Sequence variants of a nanobody against a SiaC family phosphoprotein domain

The target was a SiaC family regulatory phosphoprotein domain-containing protein from Bacteroidota, possibly one domain of a longer chain: MEDLFYEATHSTPGIALNSSTGTIELYGRSIPENAMNVYKPVLNWLDKYSVQPKETTTLNFKIEFFNTSSSKFILQILKKLEELHRQNFEVKVNWFYNDEDILDLAEDYKELVKIPFAFHEAVLK
The binder was a nanobody of 115 residues, which began as: QVQLVESGGGLVQAGGSLRLSCAASGFTRPINRQYWYRQAPGKEREWVAAIFAFLGVTEYADSVKGRFTISRDNAKNTVYLQMNSLKPEDTAVYYCYVKRGSEYWGQGTQVTVSA

Predicted complex (target, then binder):
Amino acid sequence: MEDLFYEATHSTPGIALNSSTGTIELYGRSIPENAMNVYKPVLNWLDKYSVQPKETTTLNFKIEFFNTSSSKFILQILKKLEELHRQNFEVKVNWFYNDEDILDLAEDYKELVKIPFAFHEAVLK
Amino acid sequence: QVQLVESGGGLVQAGGSLRLSCAASGFTRPINRQYWYRQAPGKEREWVAAIFAFLGVTEYADSVKGRFTISRDNAKNTVYLQMNSLKPEDTAVYYCYVKRGSEYWGQGTQVTVSA
Repeated sequence: MEDLFYEATHSTPGIALNSSTGTIELYGRSIPENAMNVYKPVLNWLDKYSVQPKETTTLNFKIEFFNTSSSKFILQILKKLEELHRQNFEVKVNWFYNDEDILDLAEDYKELVKIPFAFHEAVLK
Repeated sequence: QVQLVESGGGLVQAGGSLRLSCAASGFTRPINRQYWYRQAPGKEREWVAAIFAFLGVTEYADSVKGRFTISRDNAKNTVYLQMNSLKPEDTAVYYCYVKRGSEYWGQGTQVTVSA
């Protein structure tokens, strides 16, 4: 199973998907015109990864800002992680935020998916 | 200061409909998550419905699913609960609720459904 890496652009997030460690990282800004083109590869990777997942799967969420269309794909990613958790694999979400409005949105996701979240305040300038 | 004010309760016959409103004021930022709870006499307060406005997600208790609809008017900062096909067991005081660091409850509006 291949790892996937996409560098951040001004409007699309950086994406790092590591199958050997079970680690998913999203960072930067997510305001794409077509969020499906950005996130469909992540969802497809997760489907393949979930056939033989690692004992622990970790999402490191470091996106500084995201639009409404991105928010819906983020929910789909989290629901795929919730399915792994239901199958008794360990799942962790590390959510990094630098702004109270982003933390409030993160709390929506924590309420909607039943997996462990840890919130980390990030200092960004 | 922060206030939640419910309205629209009343007496209705079984099979009827009511629409509840919850007007919110005094919040410094847009409210994203809003909830309806209800409390029947002699029972504990129970969750009824939730709206997650940014994600566009609504959720319902099993006992009301398919009959009740939560919606939001962002311009008025008001949440609605449309209650259709009402049953006597829906009789309760209905409360709107917001959690935003602190918990905020409205005063409640009585809904009574006669047989």

Residues are numbered sequentially along each chain shown. The site lay largely on two helical stretches of the target, one including Thr68, Ser71 and Lys72, the other running from Asp104 to Leu112, with Phe66 in a neighbouring loop. It combined an acidic face (Asp104, Glu107, Asp108, Glu111) with greasy or aromatic surface (Phe66, Leu105, Tyr109, Leu112). In the starting model, the binder's CDR1 met the acidic face through Arg29, Asn32, Arg33 and Tyr35, while its CDR2 laid Phe52, Phe54, Leu55, Val57 and Glu59 mainly over the greasy parts. Structures and outcomes alike were computed; no effect described here has been checked at the bench. Each round altered the best design so far, called the parent.

1. Assuming the binder acquired Asn32 to Arg in CDR1 and Ser102 to Tyr in CDR3, the complex with the target was predicted to be far less stable. The parent was kept. Its Asn32 hydrogen-bonded to target Asp108, whereas Ser102 had no lasting contact. No reliable placement emerged for the double mutant, so the contacts do not show which mutation did the harm; the much bulkier side chains may have fitted poorly.

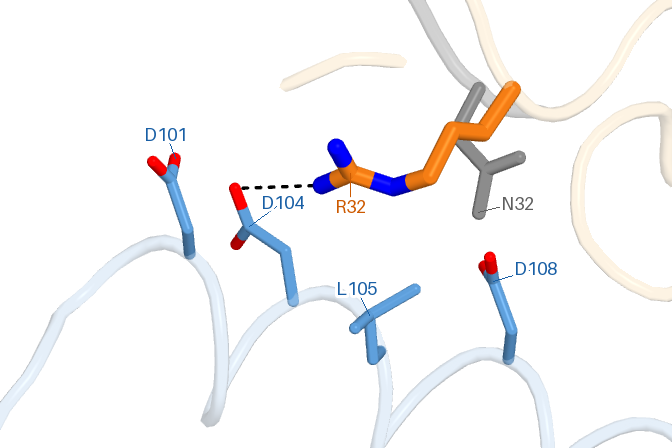
Asn32 to Arg, with the old side chain in gray, the new one in orange and target residues Asp101, Asp104, Leu105 and Asp108 in blue. Only one of the repeated predictions is pictured each time, with dashes for its possible hydrogen bonds; some don't hold up in repeat predictions, and the text doesn't count them.

2. It was Arg29 to Pro, in CDR1, that was evaluated next, and the resulting nanobody was predicted to be a far looser binder than the parent, which stayed in place. Arg29 had formed salt bridges with target Glu100 and Asp101. Proline carries no charge and could not replace them, which probably contributed to the loss of a dependable pose.

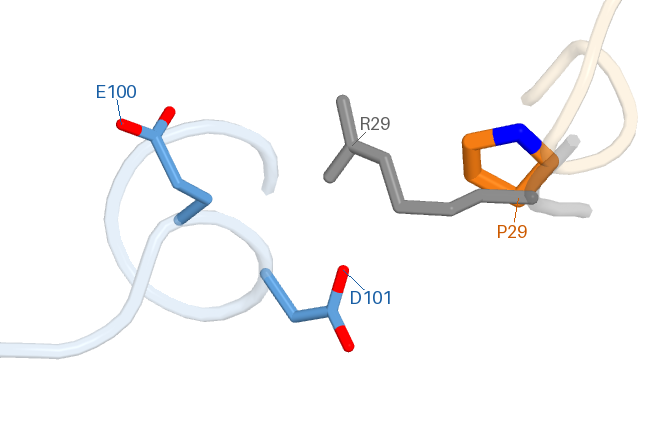
Arg29 to Pro beside target residues Glu100 and Asp101.

3. Applied to this binder, Arg33 to Ser in CDR1 with Phe52 to His in CDR2 was predicted to be strongly detrimental, and the parent was unchanged. Arg33 had paired with the acidic side chains of Asp104, Glu107, Asp108 and Glu111, and its side chain also hydrogen-bonded to the backbone of Asp104. Phe52 had covered Asp108, Glu111 and Leu112. Serine is short and uncharged, and histidine is more polar than phenylalanine; either change could have unsettled the modelled complex.

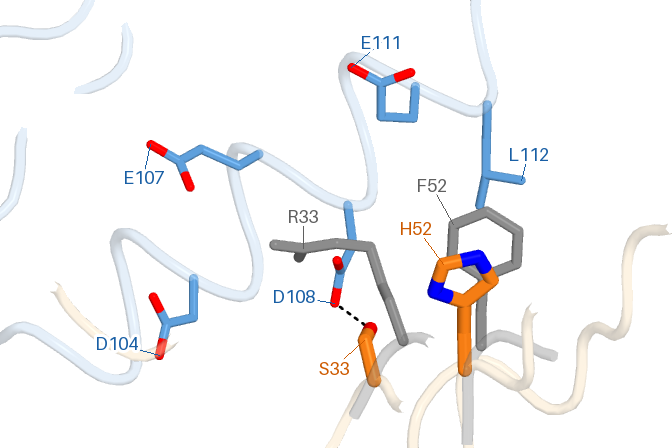
Arg33 to Ser and Phe52 to His, near target residues Asp104, Glu107, Asp108, Glu111 and Leu112.

4. Once Phe52 to Leu was introduced alone, the nanobody became, by prediction, a much weaker binder, and the mutation was dropped. Phe52 rested against target Asp108, Glu111 and Leu112. Leucine is also greasy but lacks the broad aromatic ring, so lost coverage is a plausible reason why the model no longer settled on a pose.

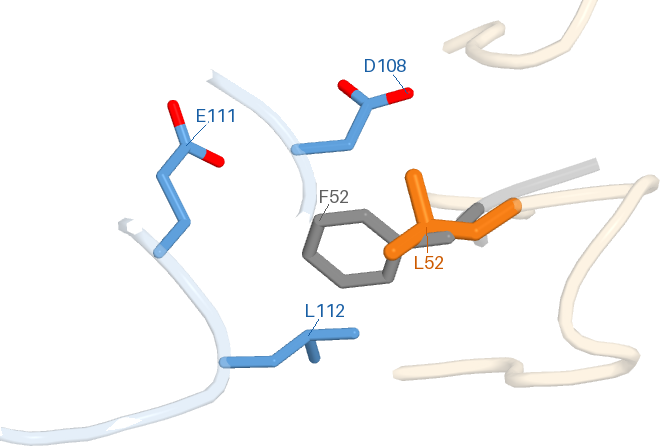
Phe52 to Leu, with target residues Asp108, Glu111 and Leu112.

5. With Tyr35 to Arg in CDR1 and Phe52 to Leu in CDR2, this binder was predicted to grip the target much worse. The parent remained. Tyr35 had hydrogen-bonded to Glu111 and lain against it. An arginine might have been expected to suit that acid, but no trustworthy arrangement was found. Phe52 to Leu had already failed alone, so the share owed to position 35 is unknown.

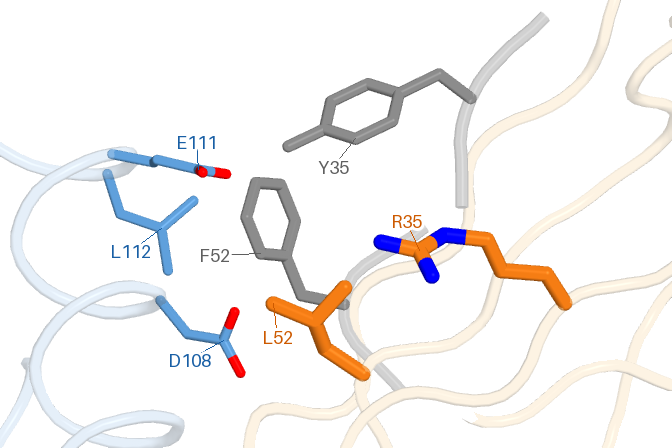
Tyr35 to Arg and Phe52 to Leu, with target residues Asp108, Glu111 and Leu112.

6. With Arg33 to His and Phe52 to Ile, the nanobody was expected to bind far less tightly, and neither mutation was carried forward. Histidine is shorter than arginine and at most partly charged, a poor substitute for a side chain serving several target acids. Isoleucine, meanwhile, removed the ring over Asp108, Glu111 and Leu112. The model gave no firm pose, and the two effects cannot be separated.

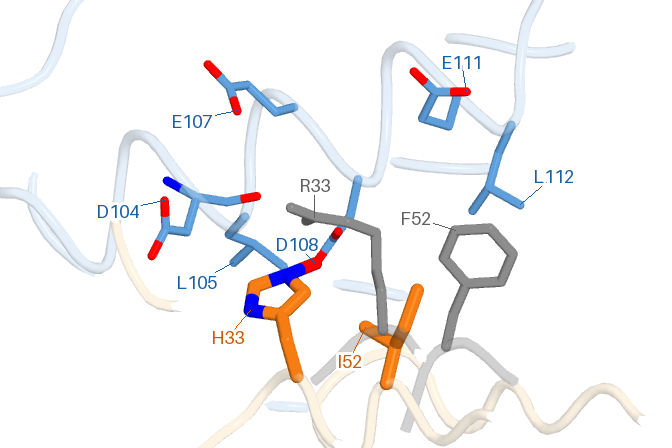
Arg33 to His and Phe52 to Ile, near target residues Asp104, Leu105, Glu107, Asp108, Glu111 and Leu112.

7. Assuming the binder acquired Phe52 to Asn and Glu59 to Asp, both in CDR2, the complex was predicted to be far less stable; the parent stood. Both side chains had touched target Leu112, Phe52 also reaching Asp108 and Glu111. Asparagine is small and polar, ill suited to greasy contact, while aspartate is shorter than glutamate. The pair left no dependable pose from which to divide the blame.

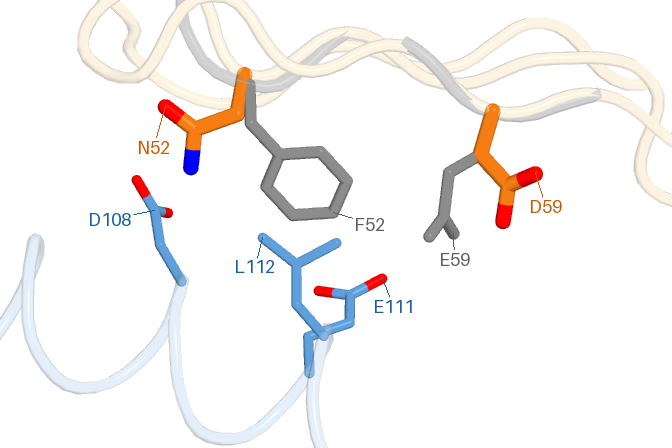
Phe52 to Asn and Glu59 to Asp, the variant laid onto the earlier design's pose, with target residues Asp108, Glu111 and Leu112.

8. It was Asn32 to Ile in CDR1 with Arg100 to Asp in CDR3 that was evaluated, and the result was predicted to be a far looser binder than the parent, which was retained. Isoleucine cannot make the side-chain hydrogen bond that Asn32 had offered Asp108. Arg100 had only grazed Asp104, but aspartate there placed a negative charge near an acidic surface. Either might have hurt; the modelled pose was too uncertain to tell.

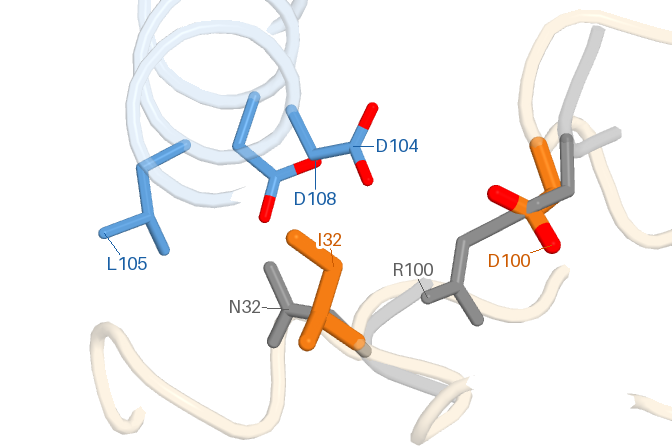
Asn32 to Ile and Arg100 to Asp, with target residues Asp104, Leu105 and Asp108.

9. Applied to this binder, Arg29 to Val was predicted to be severely detrimental to binding, so the parent was kept. As with proline at this position, the new side chain was uncharged and could not maintain the salt bridges to target Glu100 and Asp101. That shared loss is the likeliest explanation for another unreliable pose.

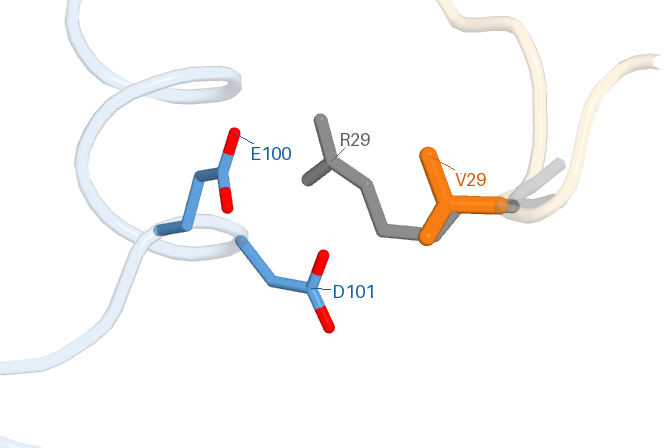
Arg29 to Val, the variant laid onto the earlier design's pose, with target residues Glu100 and Asp101.

10. Once Tyr35 to Phe in CDR1 and Val57 to Pro in CDR2 were introduced, the nanobody became, by prediction, a much weaker binder. Neither was kept. Phenylalanine lacks the hydroxyl through which Tyr35 could hydrogen-bond to Glu111, and proline's rigid ring may have disturbed the loop that held Val57 against Leu112. With no settled pose, these remain joint suspects.

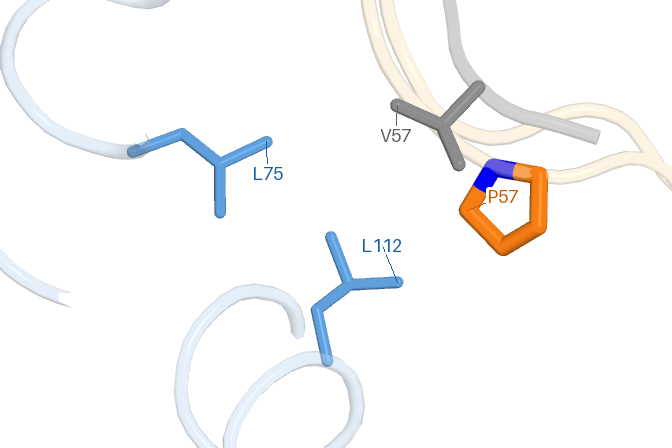
Val57 to Pro, with target residues Leu75 and Leu112.

11. With Ala53 to Ser and Val57 to Ile, both in CDR2, this binder was predicted to grip the target better, and both mutations passed into the new parent. Ile57 kept the contact with Leu112 and offered slightly more greasy surface, a possible source of the gain. Position 53 had no steady contact before or after. Elsewhere, Arg29 and Arg100 gained salt bridges with Asp104, while Arg33 lost its own and its side chain now hydrogen-bonded to the backbone of Glu107. Asn32 lost its bond to Asp108. The two mutations were not tested apart.

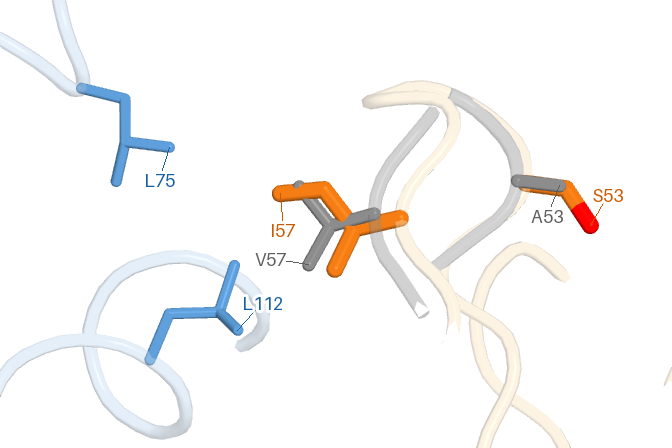
Ala53 to Ser and Val57 to Ile, with target residues Leu75 and Leu112.

12. With Phe52 to Lys, the nanobody was expected to bind less tightly, and the parent was unchanged. Lys52 formed salt bridges with target Asp108 and Glu111, yet the contact with Leu112 vanished. The pose also shifted: Arg29 gave up Glu100 and Asp104 for Asp99 and Phe65, and Asn32 moved against Leu105. New charge pairs apparently did not repay the lost aromatic cover.

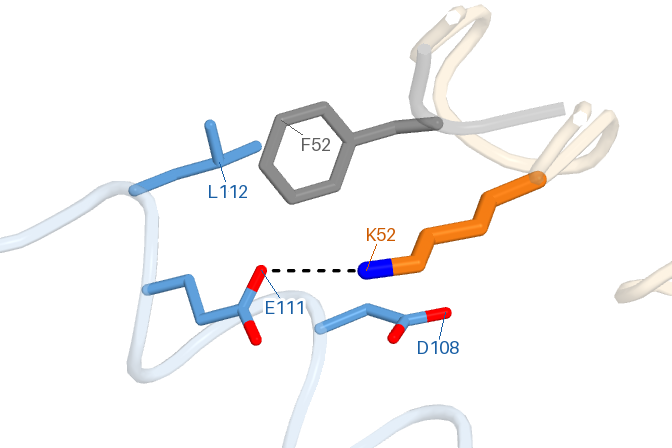
Phe52 to Lys, with target residues Asp108, Glu111 and Leu112.

13. Assuming the binder acquired Arg33 to Asp and Tyr35 to Phe, the complex was predicted to be far less stable, and the parent stayed. Arg33 had paired with Asp108, and its side chain had bonded to the backbone of Glu107; Tyr35 now made only slight contact with Glu111. Aspartate reversed the charge in front of the target's acids, so repulsion is a likely cause, though position 35 was changed as well.

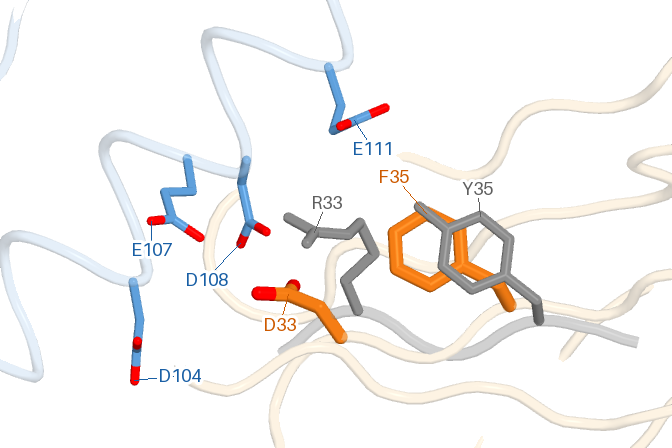
Arg33 to Asp and Tyr35 to Phe, near target residues Asp104, Glu107, Asp108 and Glu111.

14. It was Phe54 to Met, in CDR2, that was evaluated, and the resulting nanobody was predicted to be a looser binder than the parent, which was retained. Phe54 had spread over target Phe66, Thr68, Ser71 and Leu105; Met54 held only Leu105. The narrower, flexible side chain presumably covered less of this patch than the aromatic ring.

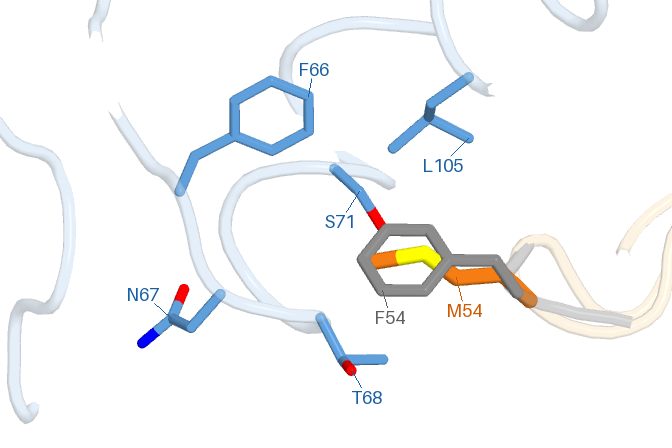
Phe54 to Met, with target residues Phe66, Asn67, Thr68, Ser71 and Leu105.

15. Applied to this binder, Arg29 to His was predicted to be strongly detrimental, and it was not adopted. In this parent, Arg29 made salt bridges with Glu100, Asp101 and Asp104, and its side chain hydrogen-bonded to the backbone of Glu100. Histidine is shorter and often uncharged, so it probably could not serve these acids as well. No confident placement was recovered.

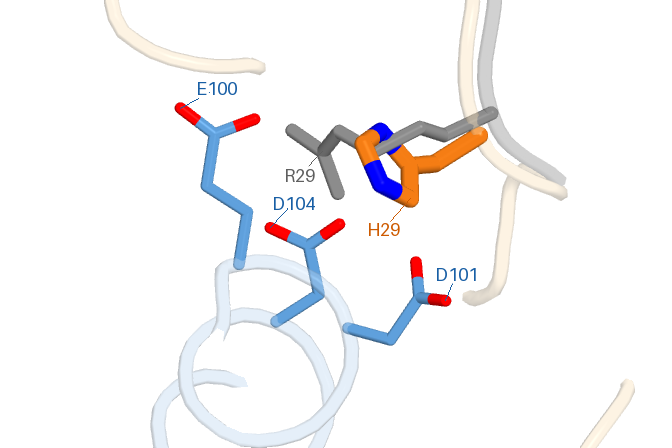
Arg29 to His, the variant laid onto the earlier design's pose, with target residues Glu100, Asp101 and Asp104.

16. Once Arg100 to Asp was introduced alone in CDR3, the nanobody became, by prediction, a tighter binder, and the mutation joined the parent. This is surprising from local contacts: Arg100 had a salt bridge with target Asp104, while Asp100 touched nothing steadily. The pose shifted, however. Arg29 lost Glu100 and Asp101, Asn32 regained its hydrogen bond to Asp108, and Leu55 reached Phe66 while its backbone bonded to Ser71. The improved fit of CDR2 may explain the gain, but the contacts do not settle it.

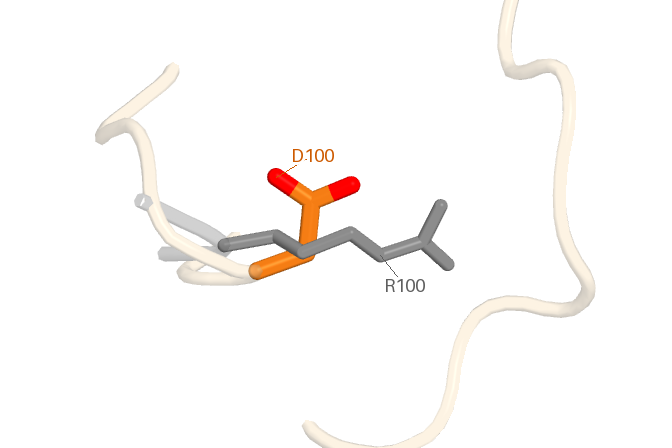
Arg100 to Asp, the old binder laid onto the new pose; no target residue is close enough to be drawn.

17. With Leu55 to Phe, in CDR2, this binder was predicted to grip the target much worse, and the parent was kept. Leu55 was surrounded by target Phe66, Ser71, Leu105, Asp108 and Tyr109, with its backbone hydrogen-bonded to Ser71. The larger phenylalanine was probably too bulky for this crowded spot, and the model lost its firm pose.

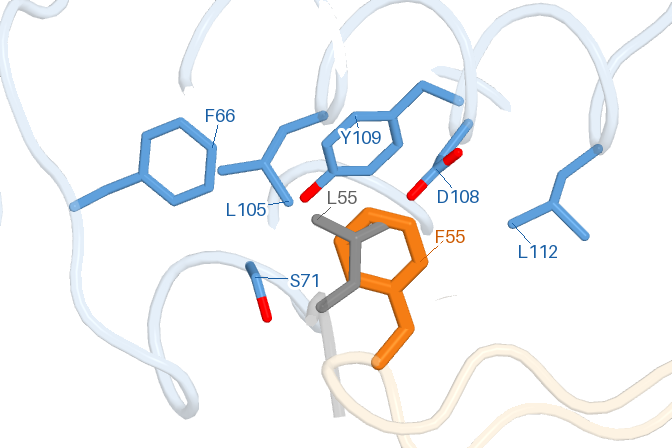
Leu55 to Phe, with target residues Phe66, Ser71, Leu105, Asp108, Tyr109 and Leu112.

18. With Phe54 to Lys and Gly56 to His, both in CDR2, the nanobody was expected to bind more tightly, and both mutations were accepted. Since the shift in round 16, Phe54 had only brushed Thr68 and Leu105. Lys54 lay against Leu105 and formed a salt bridge with Asp104, which Arg100 no longer engaged. His56 settled on Thr68, where Gly56 had made only slight contact with Lys72. Opposite charge probably helped at position 54, but the pair was not separated.

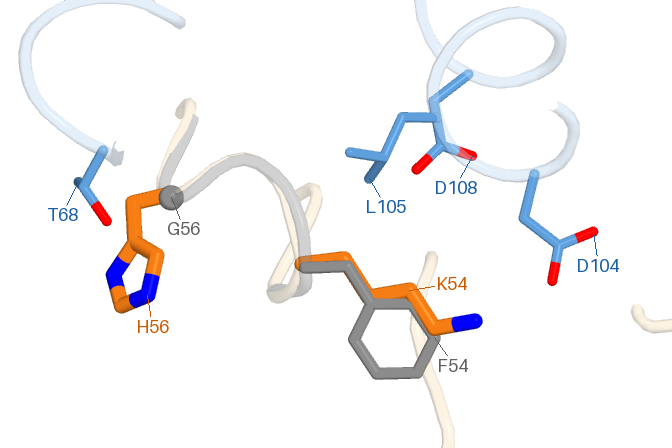
Phe54 to Lys and Gly56 to His, with target residues Thr68, Asp104, Leu105 and Asp108.

The design from round 18 was the overall best, predicted to bind far better than the starting nanobody. It carried Ser53, Lys54, His56, Ile57 and Asp100: QVQLVESGGGLVQAGGSLRLSCAASGFTRPINRQYWYRQAPGKEREWVAAIFSKLHITEYADSVKGRFTISRDNAKNTVYLQMNSLKPEDTAVYYCYVKDGSEYWGQGTQVTVSA

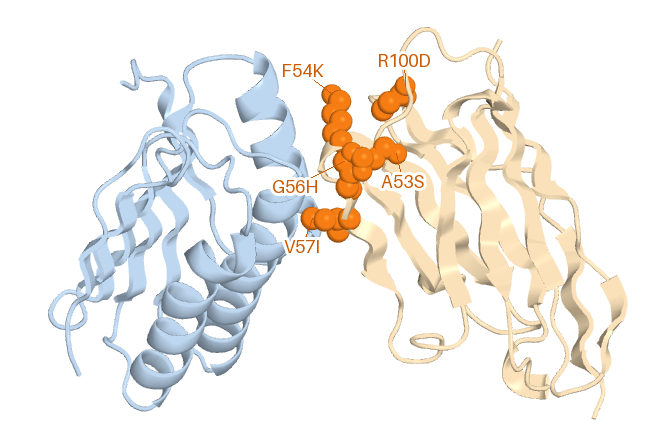
The whole final complex, with the target in pale blue, the binder in pale orange and the side chains that differ from the start as orange spheres.

Taken together, the predictions favored a binder that answers the target's acids with well-placed positive charge and covers its greasy patches with side chains of fitting size. At position 33 they favored arginine, facing Asp108 and Glu107; serine, histidine and aspartate all accompanied large losses, though never alone. Position 52 favored phenylalanine over Asp108, Glu111 and Leu112. Leucine and lysine each failed there alone, so neither greasiness nor charge sufficed without the ring.

Position 55 favored leucine, and phenylalanine appeared too large. Isoleucine at 57 suited Leu75 and Leu112, while proline is best avoided, with the caution that both were tested in pairs. Position 54 depended on the pose: phenylalanine outdid methionine when it lay across the patch around Phe66, but lysine looked suitable once Asp104 was within reach. His56 may add contact with Thr68.

Asparagine at 32, bonded to Asp108, and glutamate at 59, paired with Lys79 in the final model, are sensible to retain, although their replacements were never isolated. So is Tyr35, on equally limited evidence. Arg29 could not be replaced by proline, valine or histidine in earlier parents, but it had no listed contact in the final model, so its role there is uncertain. Finally, Arg100 to Asp accompanied a loss in one setting and brought a gain in another: a mutation should be judged with the pose and partners it has, not by its own contacts alone.